# Side-chain replacements in a minibinder against MarR

A protein surface that mixes charged and nonpolar side chains poses a chemical problem. A binder must cover the nonpolar groups closely, yet compensate any charge that it strips of water. The site considered here, on the DNA-binding transcriptional repressor MarR from Corynebacterium, presented such a mixture of arginines, aliphatic side chains and aromatic rings.

Target sequence: MVSQISRQIKRSSRQLPLAPHQMRALRIIAEGDVRPARLAEQLKITPRAVTDVVDALTAEGLVATAPDPADRRAKIVTATDAGISHLEATRQARARISQRMFGALSPAEQEELYTLLSRVLEDSP

Starting minibinder, 65 residues: HKSALEQIRELMQKVIREGNFSDAEIEDLADRAEEIAQAAGTKEAREAFELVFAQLGLYLLKKNQ

Modelled complex:
């Protein structure tokens, strides 16, 4: 089970090549246009790191920057249609992984497993 | 300062205790746990992330029923 979970996570990562912090950034940007400084605050990363993230997402066509309508000297970052589609594809891939992993179990068995895992995680030091 | 295992465990306790998450919140929790595990680079942190990932997957299946 654990090795099968690891393989499915790795397979999902190949299909969706963004790193976790890039995915988090894209999700925030898709919720609303945001200045890079605000994005850095929300992600708790440095200004240099947020610049690298935005540049990487721009290079993939997932976001774009433009002058902020409220202050043309500032920039805002927006999600493109491709960026929104990428977020949906990631959600669908995660759902497919869950189905492959646990779909052979009945709903009652899935609930039982969820409860048992919760107890293991609560009781670990 | 908190260890990677402690941070991932706290994320999981949040999932267990609150039990009412949007799809966006579920994905954020999974990404945060993965980030912590990758930064730590230890087998223990990676295994903890995989348990969180499994638990969130079961939550997703329940939510979509």
């Amino acid at each position: 089970m654990v090795s099968q979970i690891s393989r499915q996570i790795k397979r999902s990562s190949r299909q969706l090549p963004l790193a976790p912090h890039q995915m988090r950034a894209l999700r925030i940007i898709a919720e609303g246009d945001v200045r890079p400084a605000r994005l850095a605050e929300q992600l708790k990363i440095t200004p240099r790191a947020v610049t690298d993230v935005v540049d990487a997402l721009t290079a993939e066509g997932l976001v774009a920057t433009a002058p902020d309508p409220a202050d043309r000297r500032a920039k805002i970052v927006t999600a493109t249609d491709a960026g929104i589609s990428h977020l949906e594809a990631t959600r669908q891939a995660r759902a497919r992984i869950s189905q492959r992993m646990f779909g052979a179990l009945s709903p009652a068995e899935q609930e039982e497993l969820y409860t048992l895992l919760s107890r293991v995680l609560e009781d670990s030091p | 300062h908190k260890s990677a295992l402690e941070q991932i465990r706290e994320l999981m306790q949040k999932v267990i205790r609150e039990g009412n998450f949007s799809d966006a919140e579920i994905e954020d929790l999974a990404d945060r746990a993965e980030e912590i595990a990758q930064a730590a680079g230890t087998k223990e942190a990676r295994e903890a992330f995989e348990l969180v990932f499994a638990q969130l997957g079961l939550y997703l299946l329940k939510k979509n029923q």

All structures and outcomes were computed, with each effect judged from a model's assessment of the predicted interface and nothing measured in a laboratory. Each design made one replacement in the incumbent, the best design up to that point, and was compared with it.

## D31L

Following D31L, predicted binding to the target was reduced. Asp31, on the binder's second helix, had lain against target Pro20 and Arg24 and formed salt bridges with Arg27 and Arg94. Leucine kept the packing and also reached target Met23, but it had no charge to offer the arginines. The added nonpolar contact apparently could not repay the lost salt bridges, and the starting design remained the incumbent.

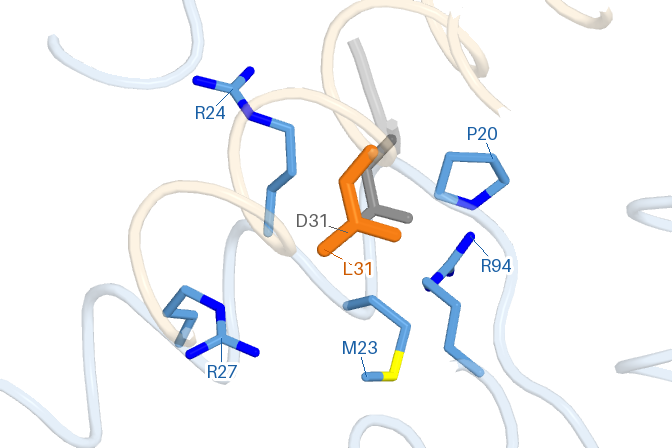
D31L, with the old side chain in gray, the new one in orange, and target Pro20, Met23, Arg24, Arg27 and Arg94 in blue. Throughout, dashed lines are the polar contacts of just the one model drawn; the discussion ignores those that don't recur across predictions.

## D31S

Within the binder, the D31S change decreased the computed affinity for the target. Serine touched target Arg24 and hydrogen-bonded to Arg27, but the aspartate's salt bridges were again gone. Since a polar replacement and a nonpolar one both fell short, the negative charge was probably what mattered. Asp31 was retained.

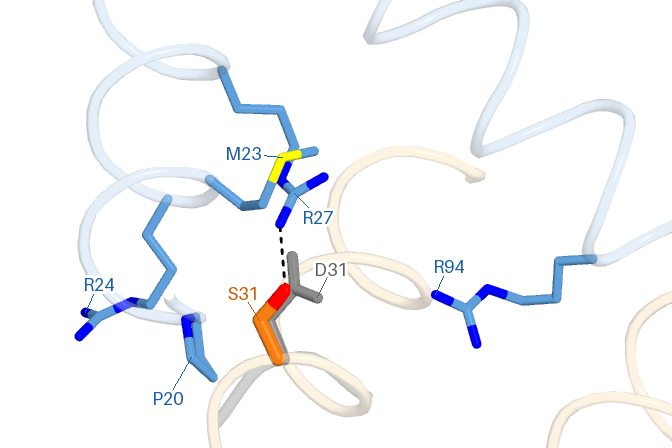
D31S beside target Pro20, Met23, Arg24, Arg27 and Arg94.

## D28Y

D28Y, applied to this binder, yielded a design predicted to bind more loosely. One helical turn from position 31, binder Asp28 had formed salt bridges with target Arg24 and Arg27. Tyrosine, although much larger, only grazed them. This suggested that here too a carboxylate suited the arginines better than a neutral group, and the replacement was dropped.

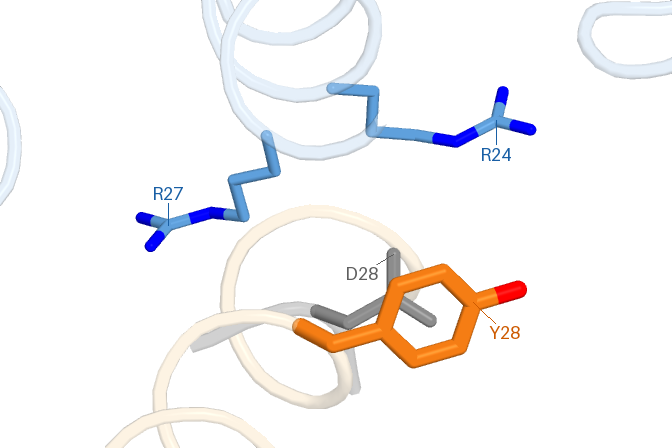
D28Y with target Arg24 and Arg27.

## M12F

For M12F, the predicted change in binding was negligible. Met12, on the binder's first helix, had rested against target Leu121. Phenylalanine preserved that contact and added Ser118, while elsewhere binder Val52 met Leu121 and binder Glu27 lost its salt bridge to target Arg94. Either hydrophobic side chain seemed able to cover the leucine, and the incumbent kept its methionine.

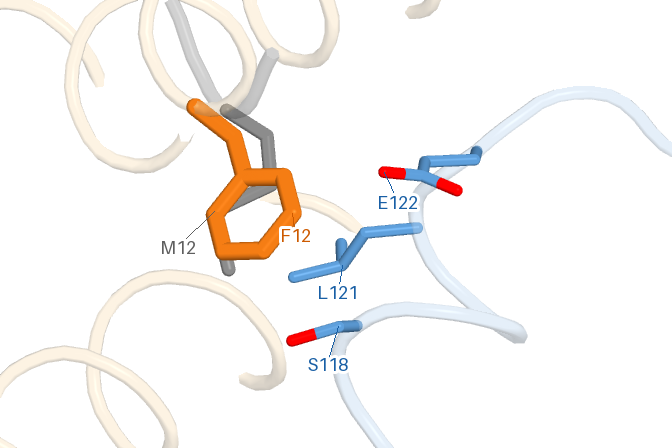
M12F near target Ser118, Leu121 and Glu122.

## R32E

According to the model, R32E probably did not alter affinity for the target. Binder Arg32, on the second helix, had touched target Arg24, placing like charges close together. Glutamate removed that pairing and kept the contact, but it formed no salt bridge, and the bridge from binder Glu27 to target Arg94 was lost. Any relief of repulsion may have been small or offset. Arg32 stayed.

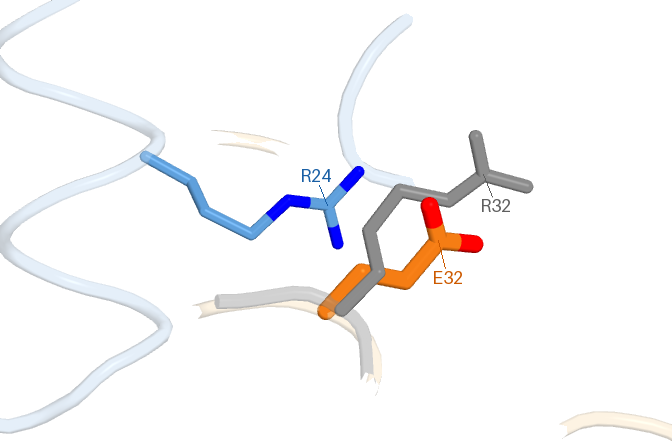
R32E next to target Arg24.

## L58W

Following L58W, modelled binding was greatly reduced. Leu58, on the binder's third helix, had nestled among target Phe102, Gln110, Leu113 and Tyr114. With tryptophan there, the binder could not be placed reliably, so no new contacts could be read. The likely explanation was that the bulky indole did not fit a space suited to leucine. The incumbent stood.

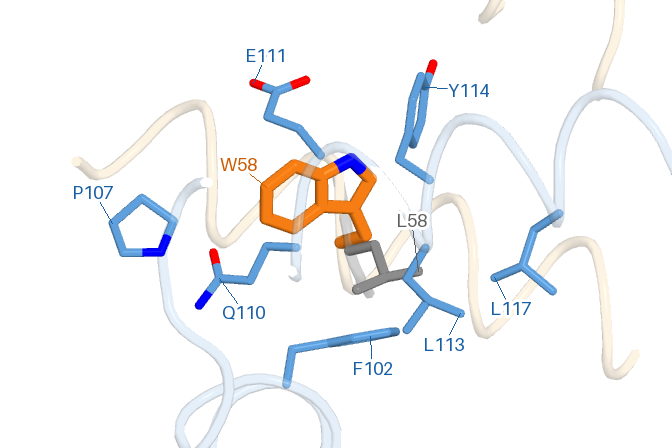
L58W among target residues including Phe102, Gln110, Leu113 and Tyr114.

## D23L

The D23L change left the binder's predicted affinity about the same. Asp23, on the binder's second helix, had leaned on target Arg91 without forming a salt bridge, and leucine did likewise. The contact therefore appeared not to depend on charge. The replacement was not carried forward.

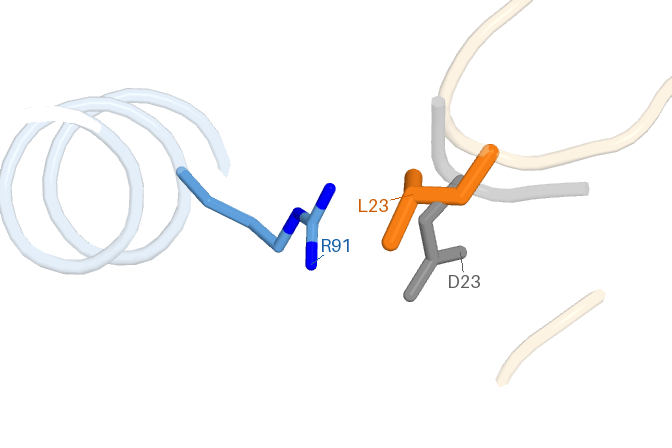
D23L alongside target Arg91.

## D23N

Applying D23N yielded a binder computed to be equivalent to the incumbent. Asparagine, similar to aspartate in shape but neutral, scarcely reached target Arg91. The salt bridges from binder Glu27 to target Arg94 and from binder Glu35 to target Arg24 also disappeared without evident cost. Together with D23L, this implied that position 23 contributed little, and Asp23 was left in place.

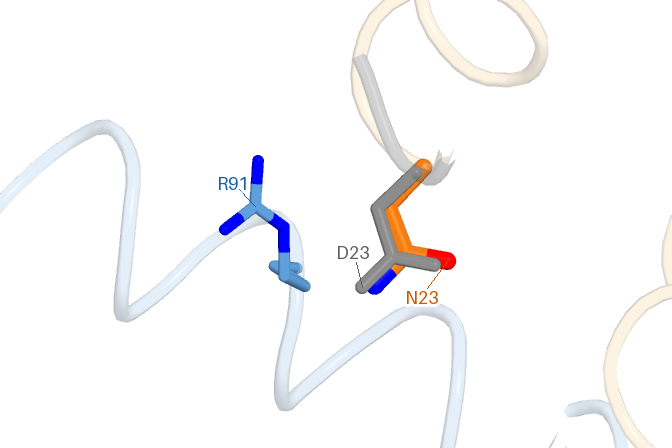
D23N alongside target Arg91.

## E27H

For E27H, the predicted change was an increase in binding. Glu27, on the binder's second helix, had contacted target Arg94 and formed a salt bridge with it. Histidine lay against both Arg91 and Arg94, and it engaged Arg94 through side-chain and backbone hydrogen bonds. An imidazole ring offers a flat surface and can accept a hydrogen bond, a combination that plausibly outweighed the lost charge pair. The E27H design became the incumbent.

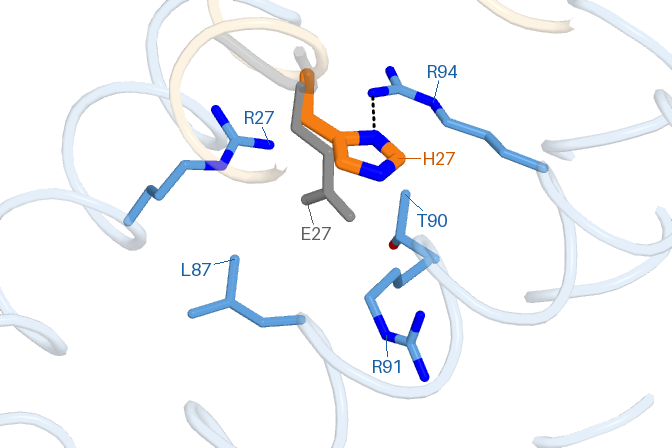
E27H with target Arg27, Leu87, Thr90, Arg91 and Arg94.

## G57D

Per the model, G57D probably lowered affinity by a large margin. Gly57, on the binder's third helix, had made only glancing contact with target Ser98. Aspartate pressed against Ser98 and Arg94 and formed a salt bridge with the latter, but the binder shifted and its His27 lost its hydrogen bonds to Arg94. There seemed to be too little room for this side chain, so that a favorable charge pair came at the expense of the overall fit. Gly57 was kept.

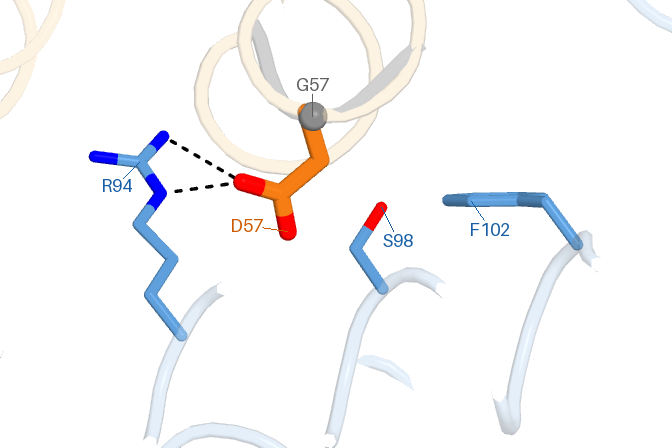
G57D near target Arg94, Ser98 and Phe102.

## M12E

Following M12E, binding was predicted to weaken. Glutamate still touched target Leu121, as methionine and phenylalanine had, and binder Asp23 gained a salt bridge to target Arg91. The loss was most readily explained by the cost of drawing a carboxylate out of water to face a leucine, a cost that neither hydrophobic residue had to pay. Met12 remained.

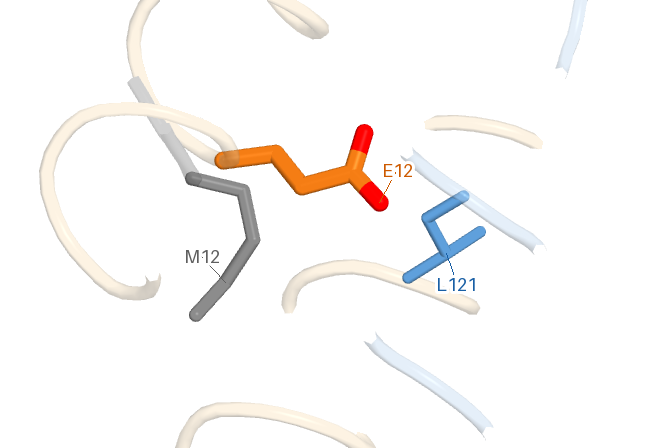
M12E against target Leu121.

## E34Y

Within the binder, E34Y decreased the expected affinity for the target. Glu34, on the second helix, had rested on target Pro20, and tyrosine did the same. Elsewhere, binder Gln38 lost contact with Pro20 and binder Lys62 no longer packed against target Glu111, while gains included a salt bridge from binder Asp28 to target Arg27. These mixed changes did not clearly explain the result. The replacement was set aside.

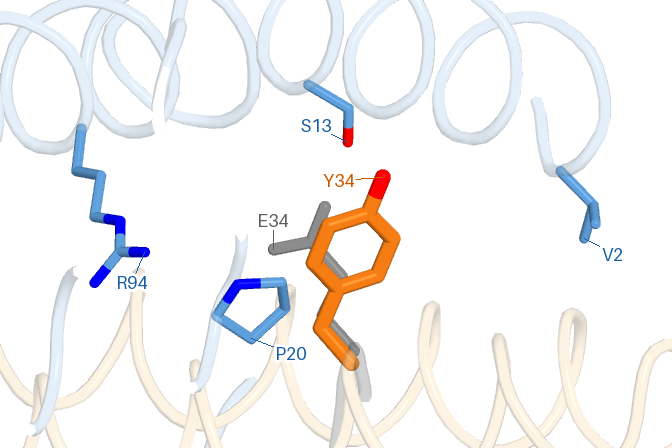
E34Y with target Val2, Ser13, Pro20 and Arg94.

## K62M

K62M, applied to the incumbent, yielded a tighter binder in the prediction. Lys62, on the binder's third helix, had contacted target Glu111 and formed a salt bridge with it. Methionine gave up the bridge but spread across target Gln110, Glu111 and Tyr114, and neighboring binder Leu61 traded contact with target Ser98 for Gln110. Salt bridges open to water often contribute little, so broader packing by a flexible, nonpolar chain may have been worth more. The incumbent now carried E27H/K62M.

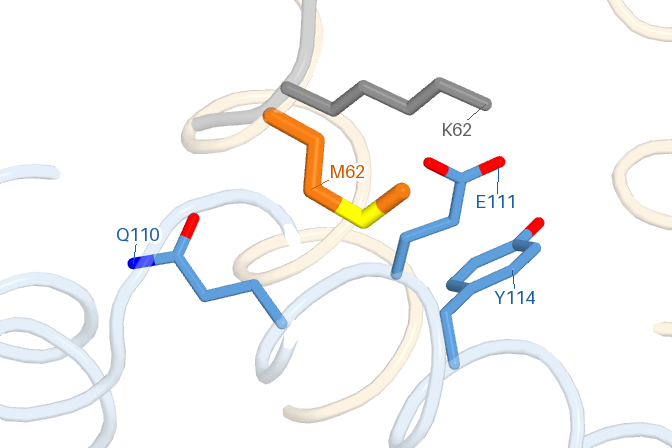
K62M beside target Gln110, Glu111 and Tyr114.

## I16V

The computed effect of I16V on binding was essentially nil. Ile16, on the binder's first helix, had touched target Ser118 and Glu122, and the shorter valine still reached both. The extra carbon of isoleucine appeared dispensable in this setting, but with no gain the incumbent kept Ile16.

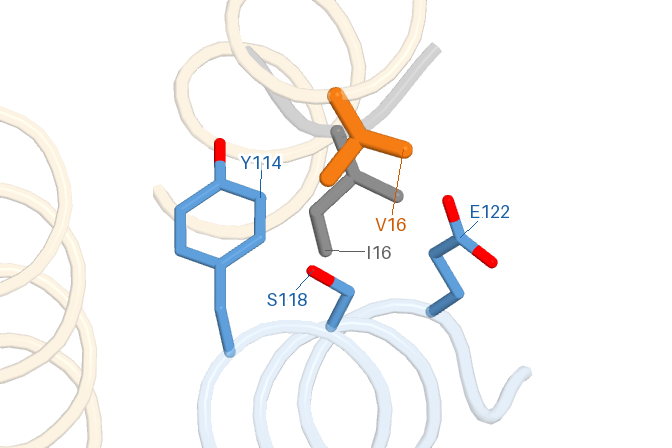
I16V near target Tyr114, Ser118 and Glu122.

## Y59I

The model indicated that Y59I probably lowered affinity. Tyr59, on the binder's third helix, had lain against target Tyr114. Isoleucine maintained a contact there, while the distant salt bridge from binder Glu35 to target Arg24 was lost. A ring may have matched the target tyrosine better than a branched chain did, although the contacts alone did not settle the cause. Tyr59 was retained.

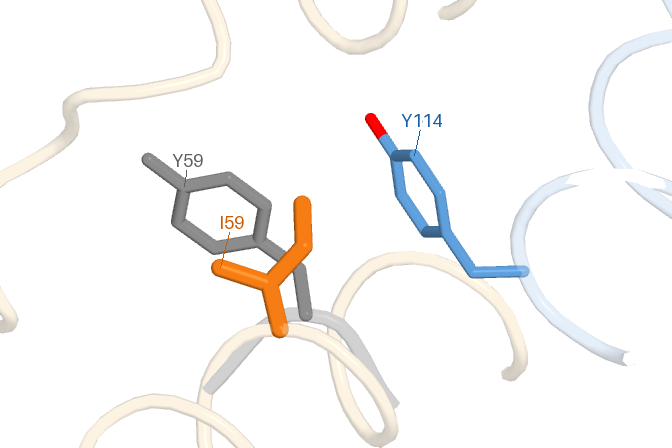
Y59I against target Tyr114.

## L58Y

Following L58Y, predicted binding fell sharply. As with tryptophan, no trustworthy arrangement of the complex emerged to replace leucine's fit among target Phe102, Gln110, Leu113 and Tyr114. The similar outcomes for both aromatic residues pointed to a pocket with strict limits on size and shape. Leu58 stayed.

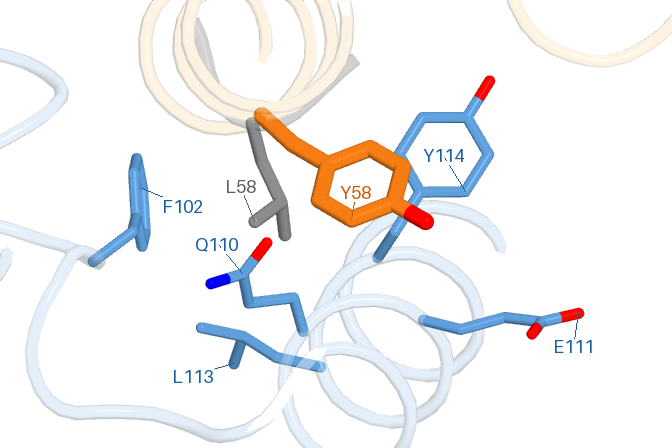
L58Y among target Phe102, Gln110, Glu111, Leu113 and Tyr114.

## A30I

The A30I change increased the binder's modelled affinity for the target. Ala30, on the second helix, had hardly reached target Arg94, whereas isoleucine packed against it. Binder Asp28 also gained contact with target Arg24, and binder Phe53 with target Ile97. Arginine has a hydrocarbon stem beneath its charged tip, which could explain the benefit of a larger nonpolar neighbor. The incumbent became E27H/A30I/K62M.

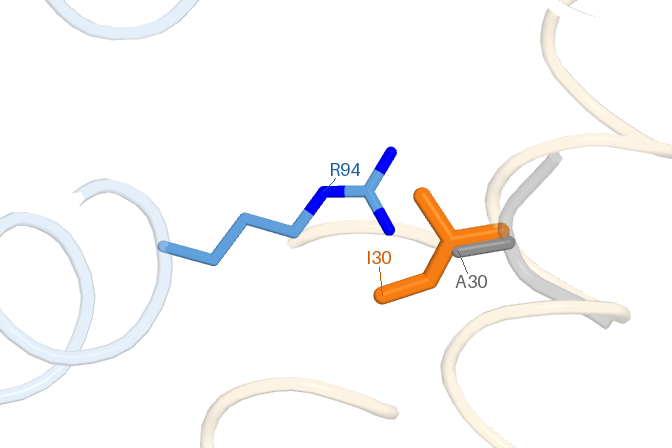
A30I next to target Arg94.

## Q55F

Q55F yielded a design expected to bind the target more tightly. Gln55, on the binder's third helix, had lain against target Tyr114, Leu117 and Leu121, with hydrogen bonds to Ser118 and the backbone of Tyr114. Phenylalanine surrendered the hydrogen bonds but kept the same packing partners, and binder Ile16 gained contact with Leu121. In such nonpolar surroundings, burying a phenyl ring was probably more favorable than burying an amide, even a hydrogen-bonded one. The replacement was carried forward.

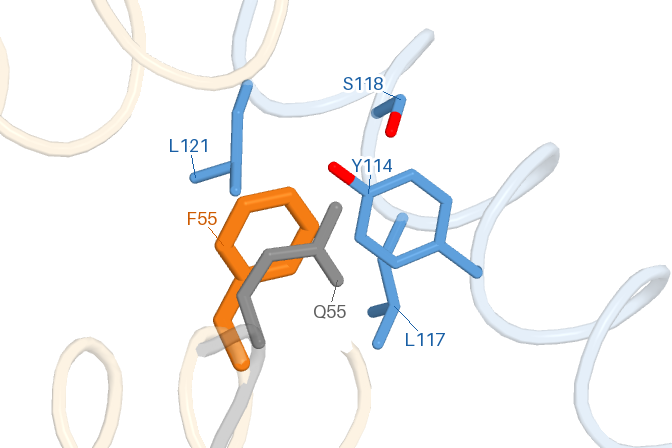
Q55F with target Tyr114, Leu117, Ser118 and Leu121.

## E27H/A30I/Q55F/K62M

The best design overall combined E27H/A30I/Q55F/K62M. It ranked far above the starting design in predicted binding, and its interface was modelled with confidence.

Final sequence: HKSALEQIRELMQKVIREGNFSDAEIHDLIDRAEEIAQAAGTKEAREAFELVFAFLGLYLLMKNQ

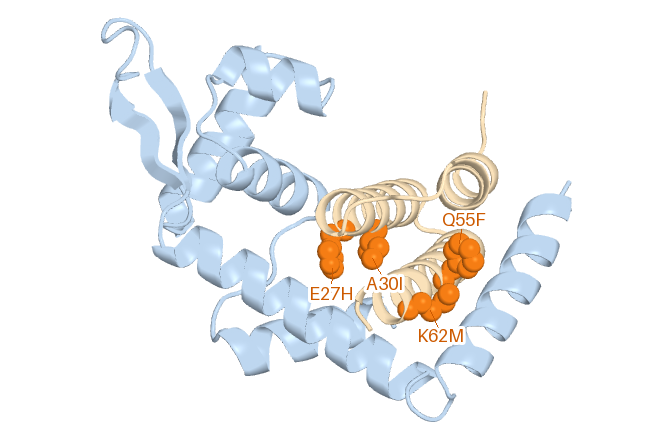
The final complex, with the target in pale blue, the binder in pale orange and the side chains of E27H/A30I/Q55F/K62M as orange spheres.

## What the predictions favored against MarR

Facing the target's arginines, the predictions favored a second helix that combined charge with packing. Aspartates at binder positions 28 and 31 supplied salt bridges to the cluster of target Arg24, Arg27 and Arg94, while histidine at 27 and isoleucine at 30 lay against Arg94. Glutamate was preferred to tyrosine at 34, for unclear reasons.

Along the target surface from Phe102 to Leu121, the predictions favored largely nonpolar side chains of suitable size. On the binder these were phenylalanine at 55, leucine at 58, tyrosine at 59, methionine at 62, and methionine or phenylalanine at 12. Positions 16, 23 and 32 tolerated the replacements tried.

The largest predicted penalties came from aromatic residues at binder position 58 and aspartate in place of Gly57, probably through crowding. The predictions also argued against removing the negative charge at 28 or 31, or introducing one at 12, opposite target Leu121.